The target, a putative transposase from unclassified Candidatus Arthromitus, had the sequence MDNIKVTDIDIKIESKEDIINYLKSTDRIDYNALINIFKSNDEIILSRKEIISLLKIINDKSNRRCPYCDSRFISRHQKYTKYKDGVTKERFRCKECRKTFSDTTNTIFHNAKLPFEKIQMCVKEVTSDNTIRKAAKNLDISVPTAFYMKHKILNNKVAVDI

The starting design, an 80-residue minibinder, had the sequence SKKLEERLAQAKELKKRLEGKSSDEKSDILDEYRNYFWEIVEESEREKYEDIFDRLWEMVFQEGASAEEIVDEFVAFLKQ

Co-folded model of the target and the binder:
Amino acid sequence: MDNIKVTDIDIKIESKEDIINYLKSTDRIDYNALINIFKSNDEIILSRKEIISLLKIINDKSNRRCPYCDSRFISRHQKYTKYKDGVTKERFRCKECRKTFSDTTNTIFHNAKLPFEKIQMCVKEVTSDNTIRKAAKNLDISVPTAFYMKHKILNNKVAVDI
Amino acid sequence: SKKLEERLAQAKELKKRLEGKSSDEKSDILDEYRNYFWEIVEESEREKYEDIFDRLWEMVFQEGASAEEIVDEFVAFLKQ
């Protein structure tokens, strides 16, 4: 019985600050820790801006890898701030395959067809014991969309659409 | 030429992909297209394509450009 891993620990989350503090306080912050928080939390919904900031922290603390070829040789390419909301979004370039990407590329938020807030709700709902039809009803989305999100979330892979 | 016609068809598809998207979604779509063109254009063209996609990305974030504005800029680049 092993439940000492950060991603396996049952964490009391009562506020957005608890999520941020937990992720900042661990030496082994990663994307799976964030996903596990969404699996167990139905009361606290992070904004798009908050999610992008957390993904940046996660990726800055981990050794960035190219989502396409898994190379560790990454450079920062561009950094921009949205005109009205101040969100900083960076572009990175892989020095081996030369593809560009962002902090969202290898996540369930990549090519999002739903608002980031609703994607968070999908994580808990589609990882529960609910049927796809019940999940779609609870989320107020179509059954095909719920099916797509379930596979996207459970496979831990980003759908590449080109 | 046929290359230009194909690239203009891809610009039309890009417009469809960008419509109704947030700025961060548009930026991800632009990366997707930039990465596609990186693979298919000749090496002598790669710097020019890098520059235009950097410009399109800037239009999304700094200027809040619409799908139409972004694609008009890309089409102008393709026709020069």
């Amino acid at each position: 019985m092993d439940n000492i891993k950060v991603t396996d620990i049952d964490i009391k989350i009562e506020s957005k600050e608890d999520i941020i503090n937990y992720l900042k306080s661990t030496d082994r912050i990663d994307y799976n820790a964030l996903i596990n928080i969404f699996k167990s939390n139905d009361e606290i919904i992070l904004s798009r801006k908050e999610i992008i900031s957390l993904l940046k922290i996660i990726n800055d603390k981990s050794n960035r890898r190219c989502p396409y070829c898994d190379s560790r040789f990454i450079s920062r390419h561009q950094k921009y701030t949205k005109y009205k909301d101040g969100v900083t979004k960076e572009r990175f370039r892989c020095k081996e395959c030369r593809k560009t990407f962002s902090d969202t590329t290898n996540t369930i938020f990549h090519n999002a067809k739903l608002p980031f807030e609703k994607i968070q709700m999908c994580v808990k709902e589609v990882t529960s014991d609910n049927t796809i039809r019940k999940a779609a009803k609870n989320l107020d989305i179509s059954v095909p969309t719920a099916f797509y999100m379930k596979h996207k979330i459970l496979n831990n892979k980003v759908a590449v659409d080109i | 030429s046929k290359k230009l016609e194909e690239r203009l068809a891809q610009a039309k598809e890009l417009k469809k992909r960008l419509e109704g998207k947030s700025s961060d979604e548009k930026s991800d779509i632009l990366d997707e297209y930039r990465n596609y063109f990186w693979e298919i254009v000749e090496e002598s063209e790669r710097e020019k394509y890098e520059d235009i996609f950097d410009r399109l990305w800037e239009m999304v974030f700094q200027e809040g450009a619409s799908a139409e504005e972004i694609v008009d800029e890309f089409v102008a680049f393709l026709k020069q």

The site lay mainly on target strands bearing the basic residues K89, R91, R93, R98 and K99, flanked by loops and by R48 on a helix. The binder faced it with helices 2 and 3. Every structure and outcome described here was computed, and none was measured. At each step, mutations were made in the parent sequence, meaning the best binder up to that point.

Step 1 introduced D28P/R34K, and the variant lost heavily to the parent sequence on predicted affinity. In binder helix 2, D28 had formed a salt bridge with target K89 and hydrogen bonds with S102 and T104, while R34 had bonded to the backbone of target R98. The variant could not be placed reliably. Proline removes the charge and tends to break helices, a plausible cause, although R34K may have contributed.

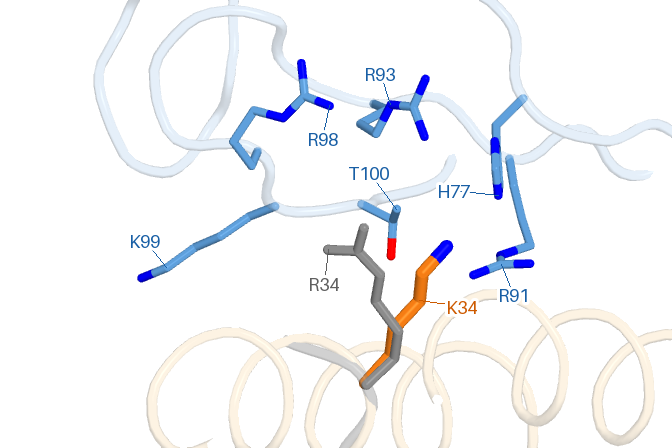
R34K, overlaid on the parent pose near target R91, R93, R98 and T100, with the old side chain gray, the new one orange and target residues blue. Only one of the repeated predictions is pictured each time, with dashes for its possible hydrogen bonds; the text follows the consensus of the predictions, so the two can differ.

With R34W/Q62I included in step 2, the binder was predicted to fall far short of the parent sequence. Binder R34 had rested against target T100, and Q62, in helix 3, against target Y80. Tryptophan removed a positive charge near target R91 and R93, but any relief was apparently outweighed, and no dependable complex emerged to show how.

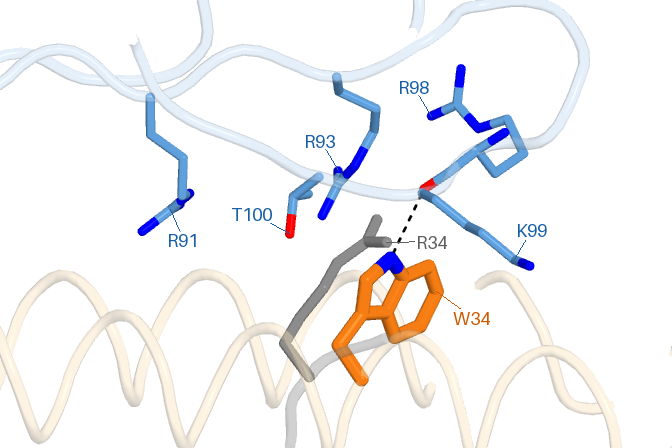
R34W beside target R91, R93, R98 and T100.

In step 3, the E32N/F61W variant's modelled grip was looser than before. Binder E32, in helix 2, had only grazed target N111, whereas F61, in helix 3, had lain against target Y80, K82 and K89. The larger ring may have fitted poorly there, but the variant's placement was too uncertain to tell.

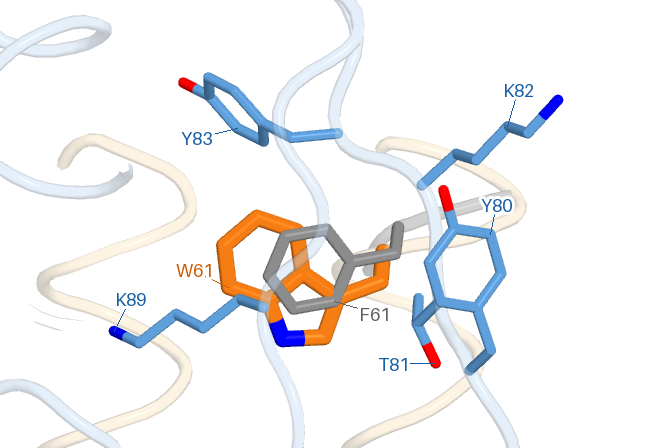
F61W near target Y80, K82, Y83 and K89.

The R34I/D54S variant of step 4 lost to the parent sequence by a wide margin in predicted affinity. Binder D54, in helix 3, had paired with target R91 and hydrogen-bonded to H77. Serine cannot form that salt bridge, and the isoleucine side chain at 34 cannot donate a hydrogen bond. Either loss might explain why no convincing binding mode was found.

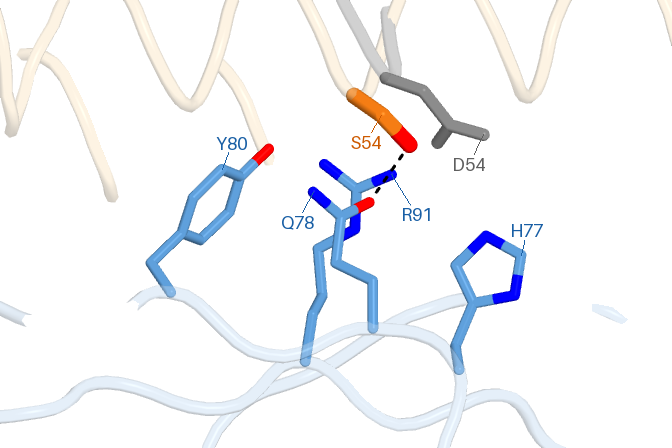
D54S with target H77, Q78, Y80 and R91.

Carrying S27N/N35S in step 5, the binder was expected to underperform the parent sequence severely. In helix 2, S27 had hydrogen-bonded to target K89, and N35 had lain against target K99 while bonding to the side chain and backbone of T100. The new geometry was unresolved, but both replacements were polar, suggesting that side-chain length mattered.

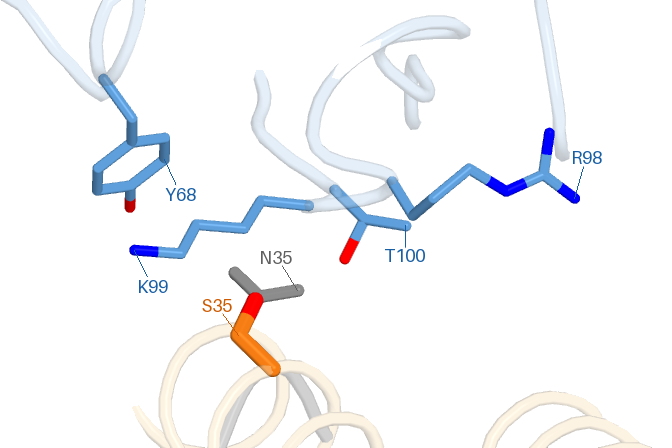
N35S, overlaid on the parent pose, near target R98, K99 and T100.

In step 6, the D31Y/E58R variant's predicted hold was much weaker than before. Binder D31, in helix 2, had engaged target R91 through a salt bridge and T100 through a hydrogen bond, and E58, in helix 3, had contacted target Y80. No trustworthy pose resulted. Removing two acids and adding an arginine probably suited this basic surface poorly.

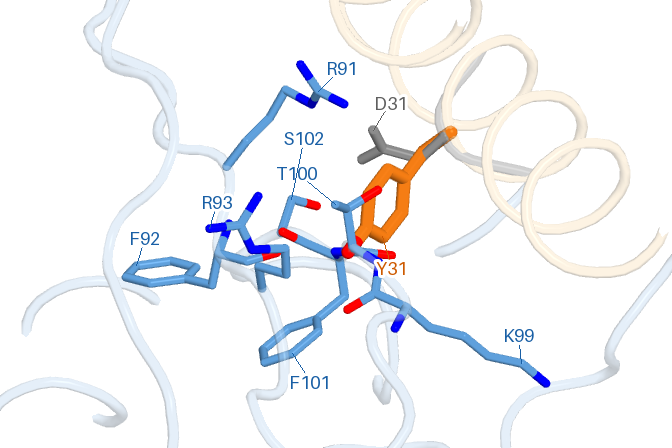
D31Y, overlaid on the parent pose, near target R91, T100 and S102.

Step 7 tested E32R/E39H, which lost to the parent sequence on computed affinity. These helix 2 glutamates had only brushed target N111 and K99, respectively, and the variant's position was uncertain, so contacts did not explain the result. The reduction in negative charge may have been responsible.

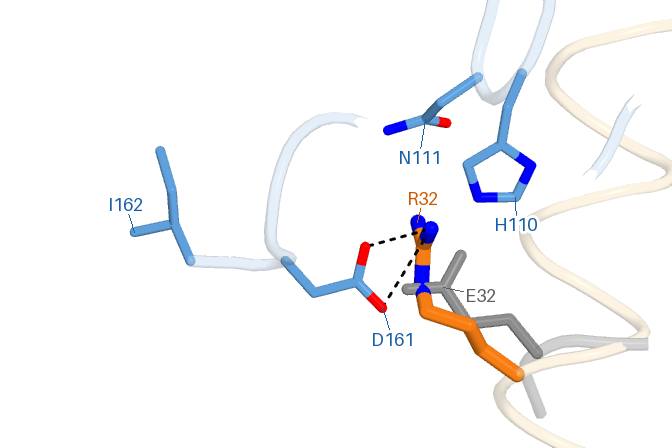
E32R near target H110, N111, D161 and I162.

With S22P/F61T in step 8, the binder was predicted to outbind the parent sequence by a large margin. In a binder loop, S22 had made no lasting contact, whereas P22 packed against target R48 and may have stiffened the approach to helix 2. The smaller T61 met target T81 and Y83 instead of Y80, K82 and K89. Binder D24 also gained packing with target Y83 and V87, although it came near the like-charged D85, and binder S27 lost its bond to target K89. Neither mutation could be credited alone, and both were carried forward.

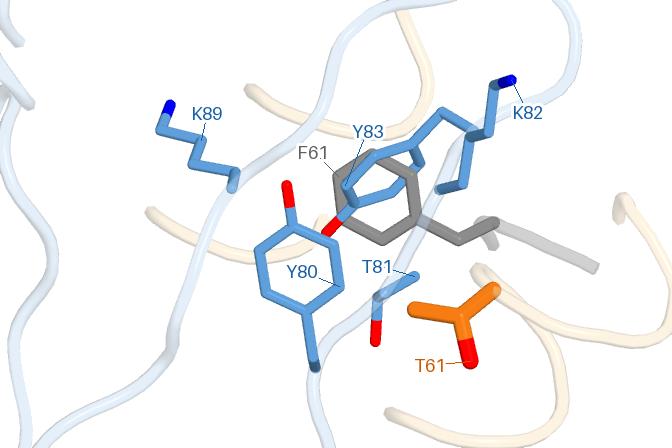
F61T among target Y80, T81, K82, Y83 and K89.

In step 9, the S23P/E50D variant's modelled grip was looser than that of the new parent sequence. At the start of binder helix 2, proline retained the serine's packing against target Y83. In helix 3, E50 had formed a salt bridge with target R93, which the shorter D50 scarcely reached here. The proline may have altered how the binder sat, but the two effects were not separated.

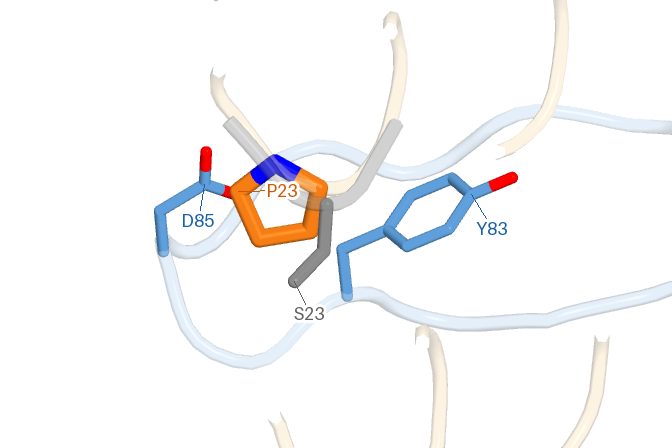
S23P beside target Y83 and D85.

The N35F/E50Y variant of step 10 lost badly to the parent sequence on predicted affinity. Aromatic rings replaced binder N35, which had bonded to the backbone of target T100, and binder E50, the partner of target R93. No reliable arrangement was obtained, and both lost polar contacts and added bulk were plausible causes.

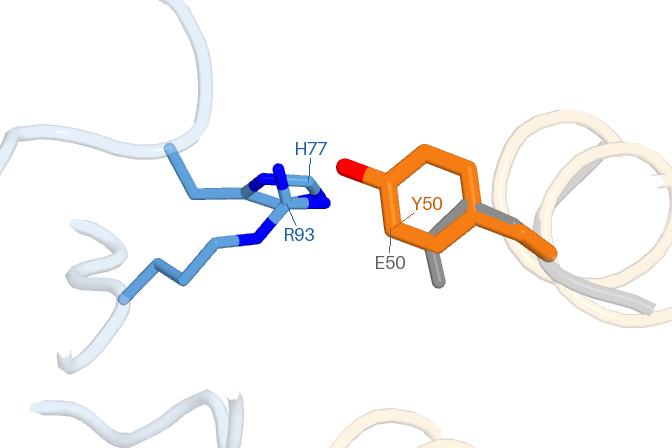
E50Y, overlaid on the parent pose, with target H77 and R93.

Once E32D/E50D was included in step 11, the binder was expected to outbind the parent sequence. Binder D32 kept the hydrogen bond to target H110 but shed the glutamate's packing against H110 and V160, and this time D50 kept the salt bridge with target R93. These contacts did not explain the gain, though they suggested that the effect of E50D depended on its context. Both mutations joined S22P/F61T in the parent sequence.

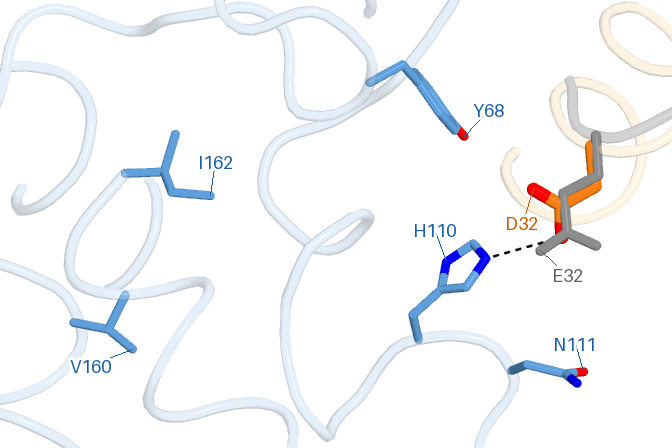
E32D near target H110, N111 and V160.

In step 12, the E25K/E39P variant's predicted grip was far looser than before. Binder E25, early in helix 2, had formed a salt bridge with target R48, whereas K25 turned to target N111. Further along, P39 lost the glutamate's contact with target K99. The binder shifted, and its P22 left target R48. Charge repulsion and a distorted helix could both have contributed.

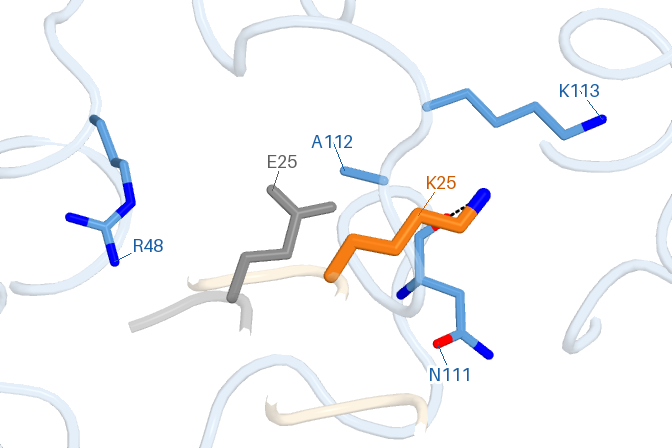
E25K with target R48, N111, A112 and K113.

Step 13 introduced W57E/V75I, which roughly tied with the parent sequence on predicted affinity. In binder helix 3, W57 had lain against target Q78, T81 and R91, while E57 only skimmed Q78 and R91. Position 75, in helix 4, made no persistent contact in either form. The ring thus seemed dispensable, perhaps because new contacts, including those of binder S27 with target R91, compensated.

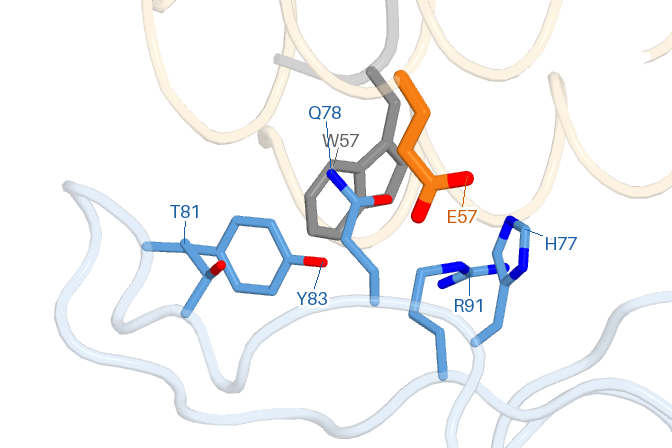
W57E near target Q78, T81 and R91.

With S23Q/Q62E in step 14, the binder was predicted to track the parent sequence closely. Binder Q23 still packed against target Y83 but lacked the serine's hydrogen bonds with K84 and D85, which therefore appeared not to be essential. Binder position 62 had no stable partner before or after the change.

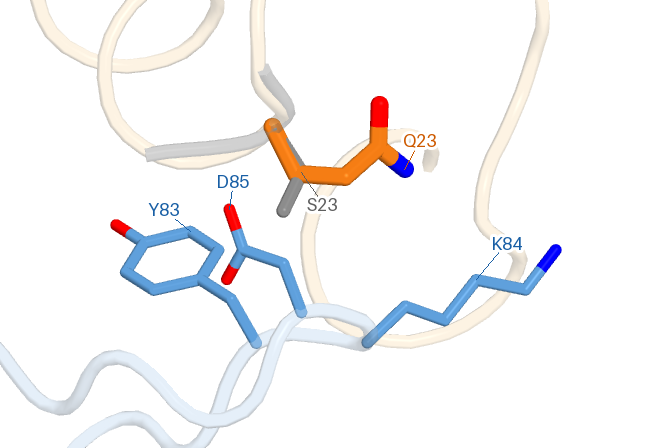
S23Q beside target Y83, K84 and D85.

In step 15, the D31Y/W57N variant's computed hold was weaker than before. Binder Y31 lay against target H77 and R91 but gave up the salt bridge with R91 and the hydrogen bond to T100, while N57 hardly reached target Q78. New packing of binder Y33 and Y36 against target I162 evidently did not make up the difference. Since W57 had proved replaceable, D31Y was the likelier cause, though it was never tested alone.

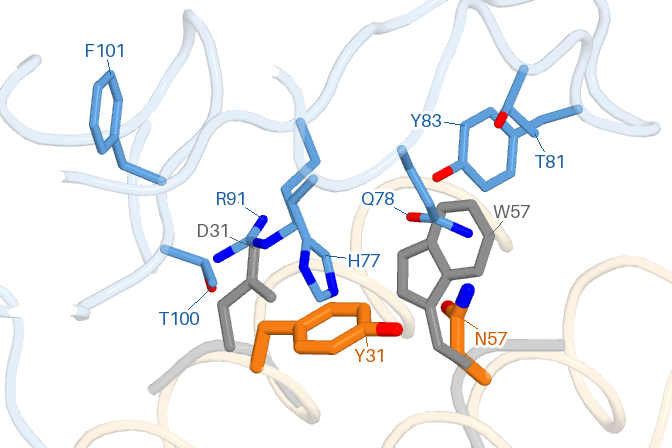
D31Y/W57N with target H77, Q78, R91 and T100.

The S27E/W57T variant of step 16 came out about level with the parent sequence in predicted affinity. Binder E27 preserved the serine's hydrogen bond and packing with target Y83 and added a salt bridge with R91, whereas T57 made no sustained contact. The added charge pairing may have offset the lost tryptophan packing.

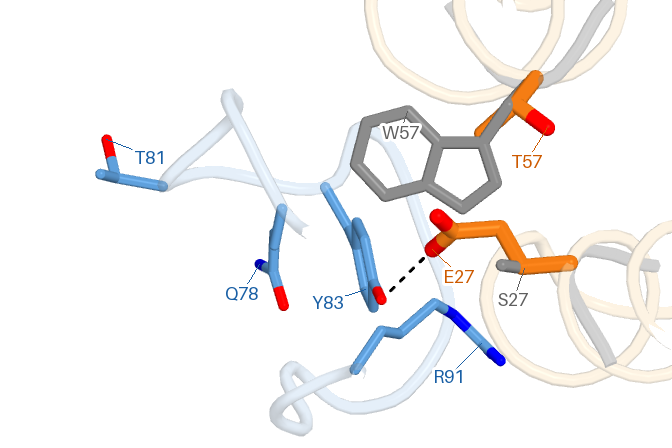
S27E/W57T with target Q78, T81, Y83 and R91.

Carrying S23E/T61D in step 17, the binder was expected to perform much like the parent sequence. Binder E23 formed a salt bridge with target K84, and D61 formed one with target R91 while hydrogen-bonding to Q78 and Y83. However, the hydrogen bonds of binder S23 disappeared, and binder S27 left target Y83 for R91, so gains and losses may have cancelled. The parent sequence was retained.

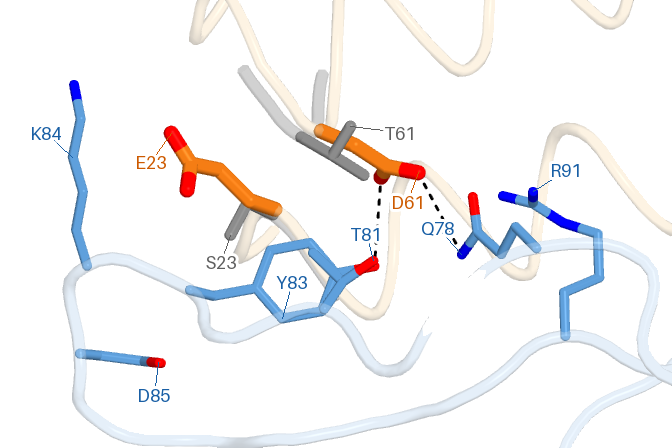
S23E/T61D with target Q78, Y83, K84 and R91.

The best design overall came from step 11, carried S22P/E32D/E50D/F61T and was predicted to bind far better than the starting design, with a confidently modelled interface. Its sequence was SKKLEERLAQAKELKKRLEGKPSDEKSDILDDYRNYFWEIVEESEREKYDDIFDRLWEMVTQEGASAEEIVDEFVAFLKQ

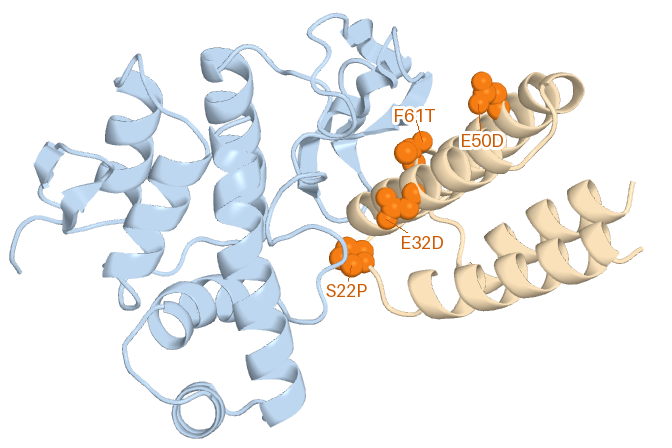
The final complex, with the target pale blue, the binder pale orange and the side chains that differ from the start shown as orange spheres.

Taken together, the predictions favored an acidic helix 2 laid against the target's basic strands. Binder D24 and E25 paired with target R48, binder D24 and D28 with target K89, and binder D31 with target R91. Binder R34 and N35 supplied hydrogen bonds to the target backbone at R98 and T100, and binder W38, which was never varied, packed against target R98. From helix 3, D50 paired with target R93 and D54 bonded to target H77. The predicted gains came in pairs: proline at binder position 22 with the compact threonine at 61, and aspartates at 32 and 50.

Binder positions 23, 27, 57 and 61 accepted certain polar or acidic replacements, but additional salt bridges there brought no net predicted benefit. With the caveat that every mutation was tested alongside another, the predictions argued against prolines within helix 2, against exchanging the binder's interface acids for basic residues, against replacing R34 or N35, and against bulky aromatic side chains at positions 31, 35, 50 and 61.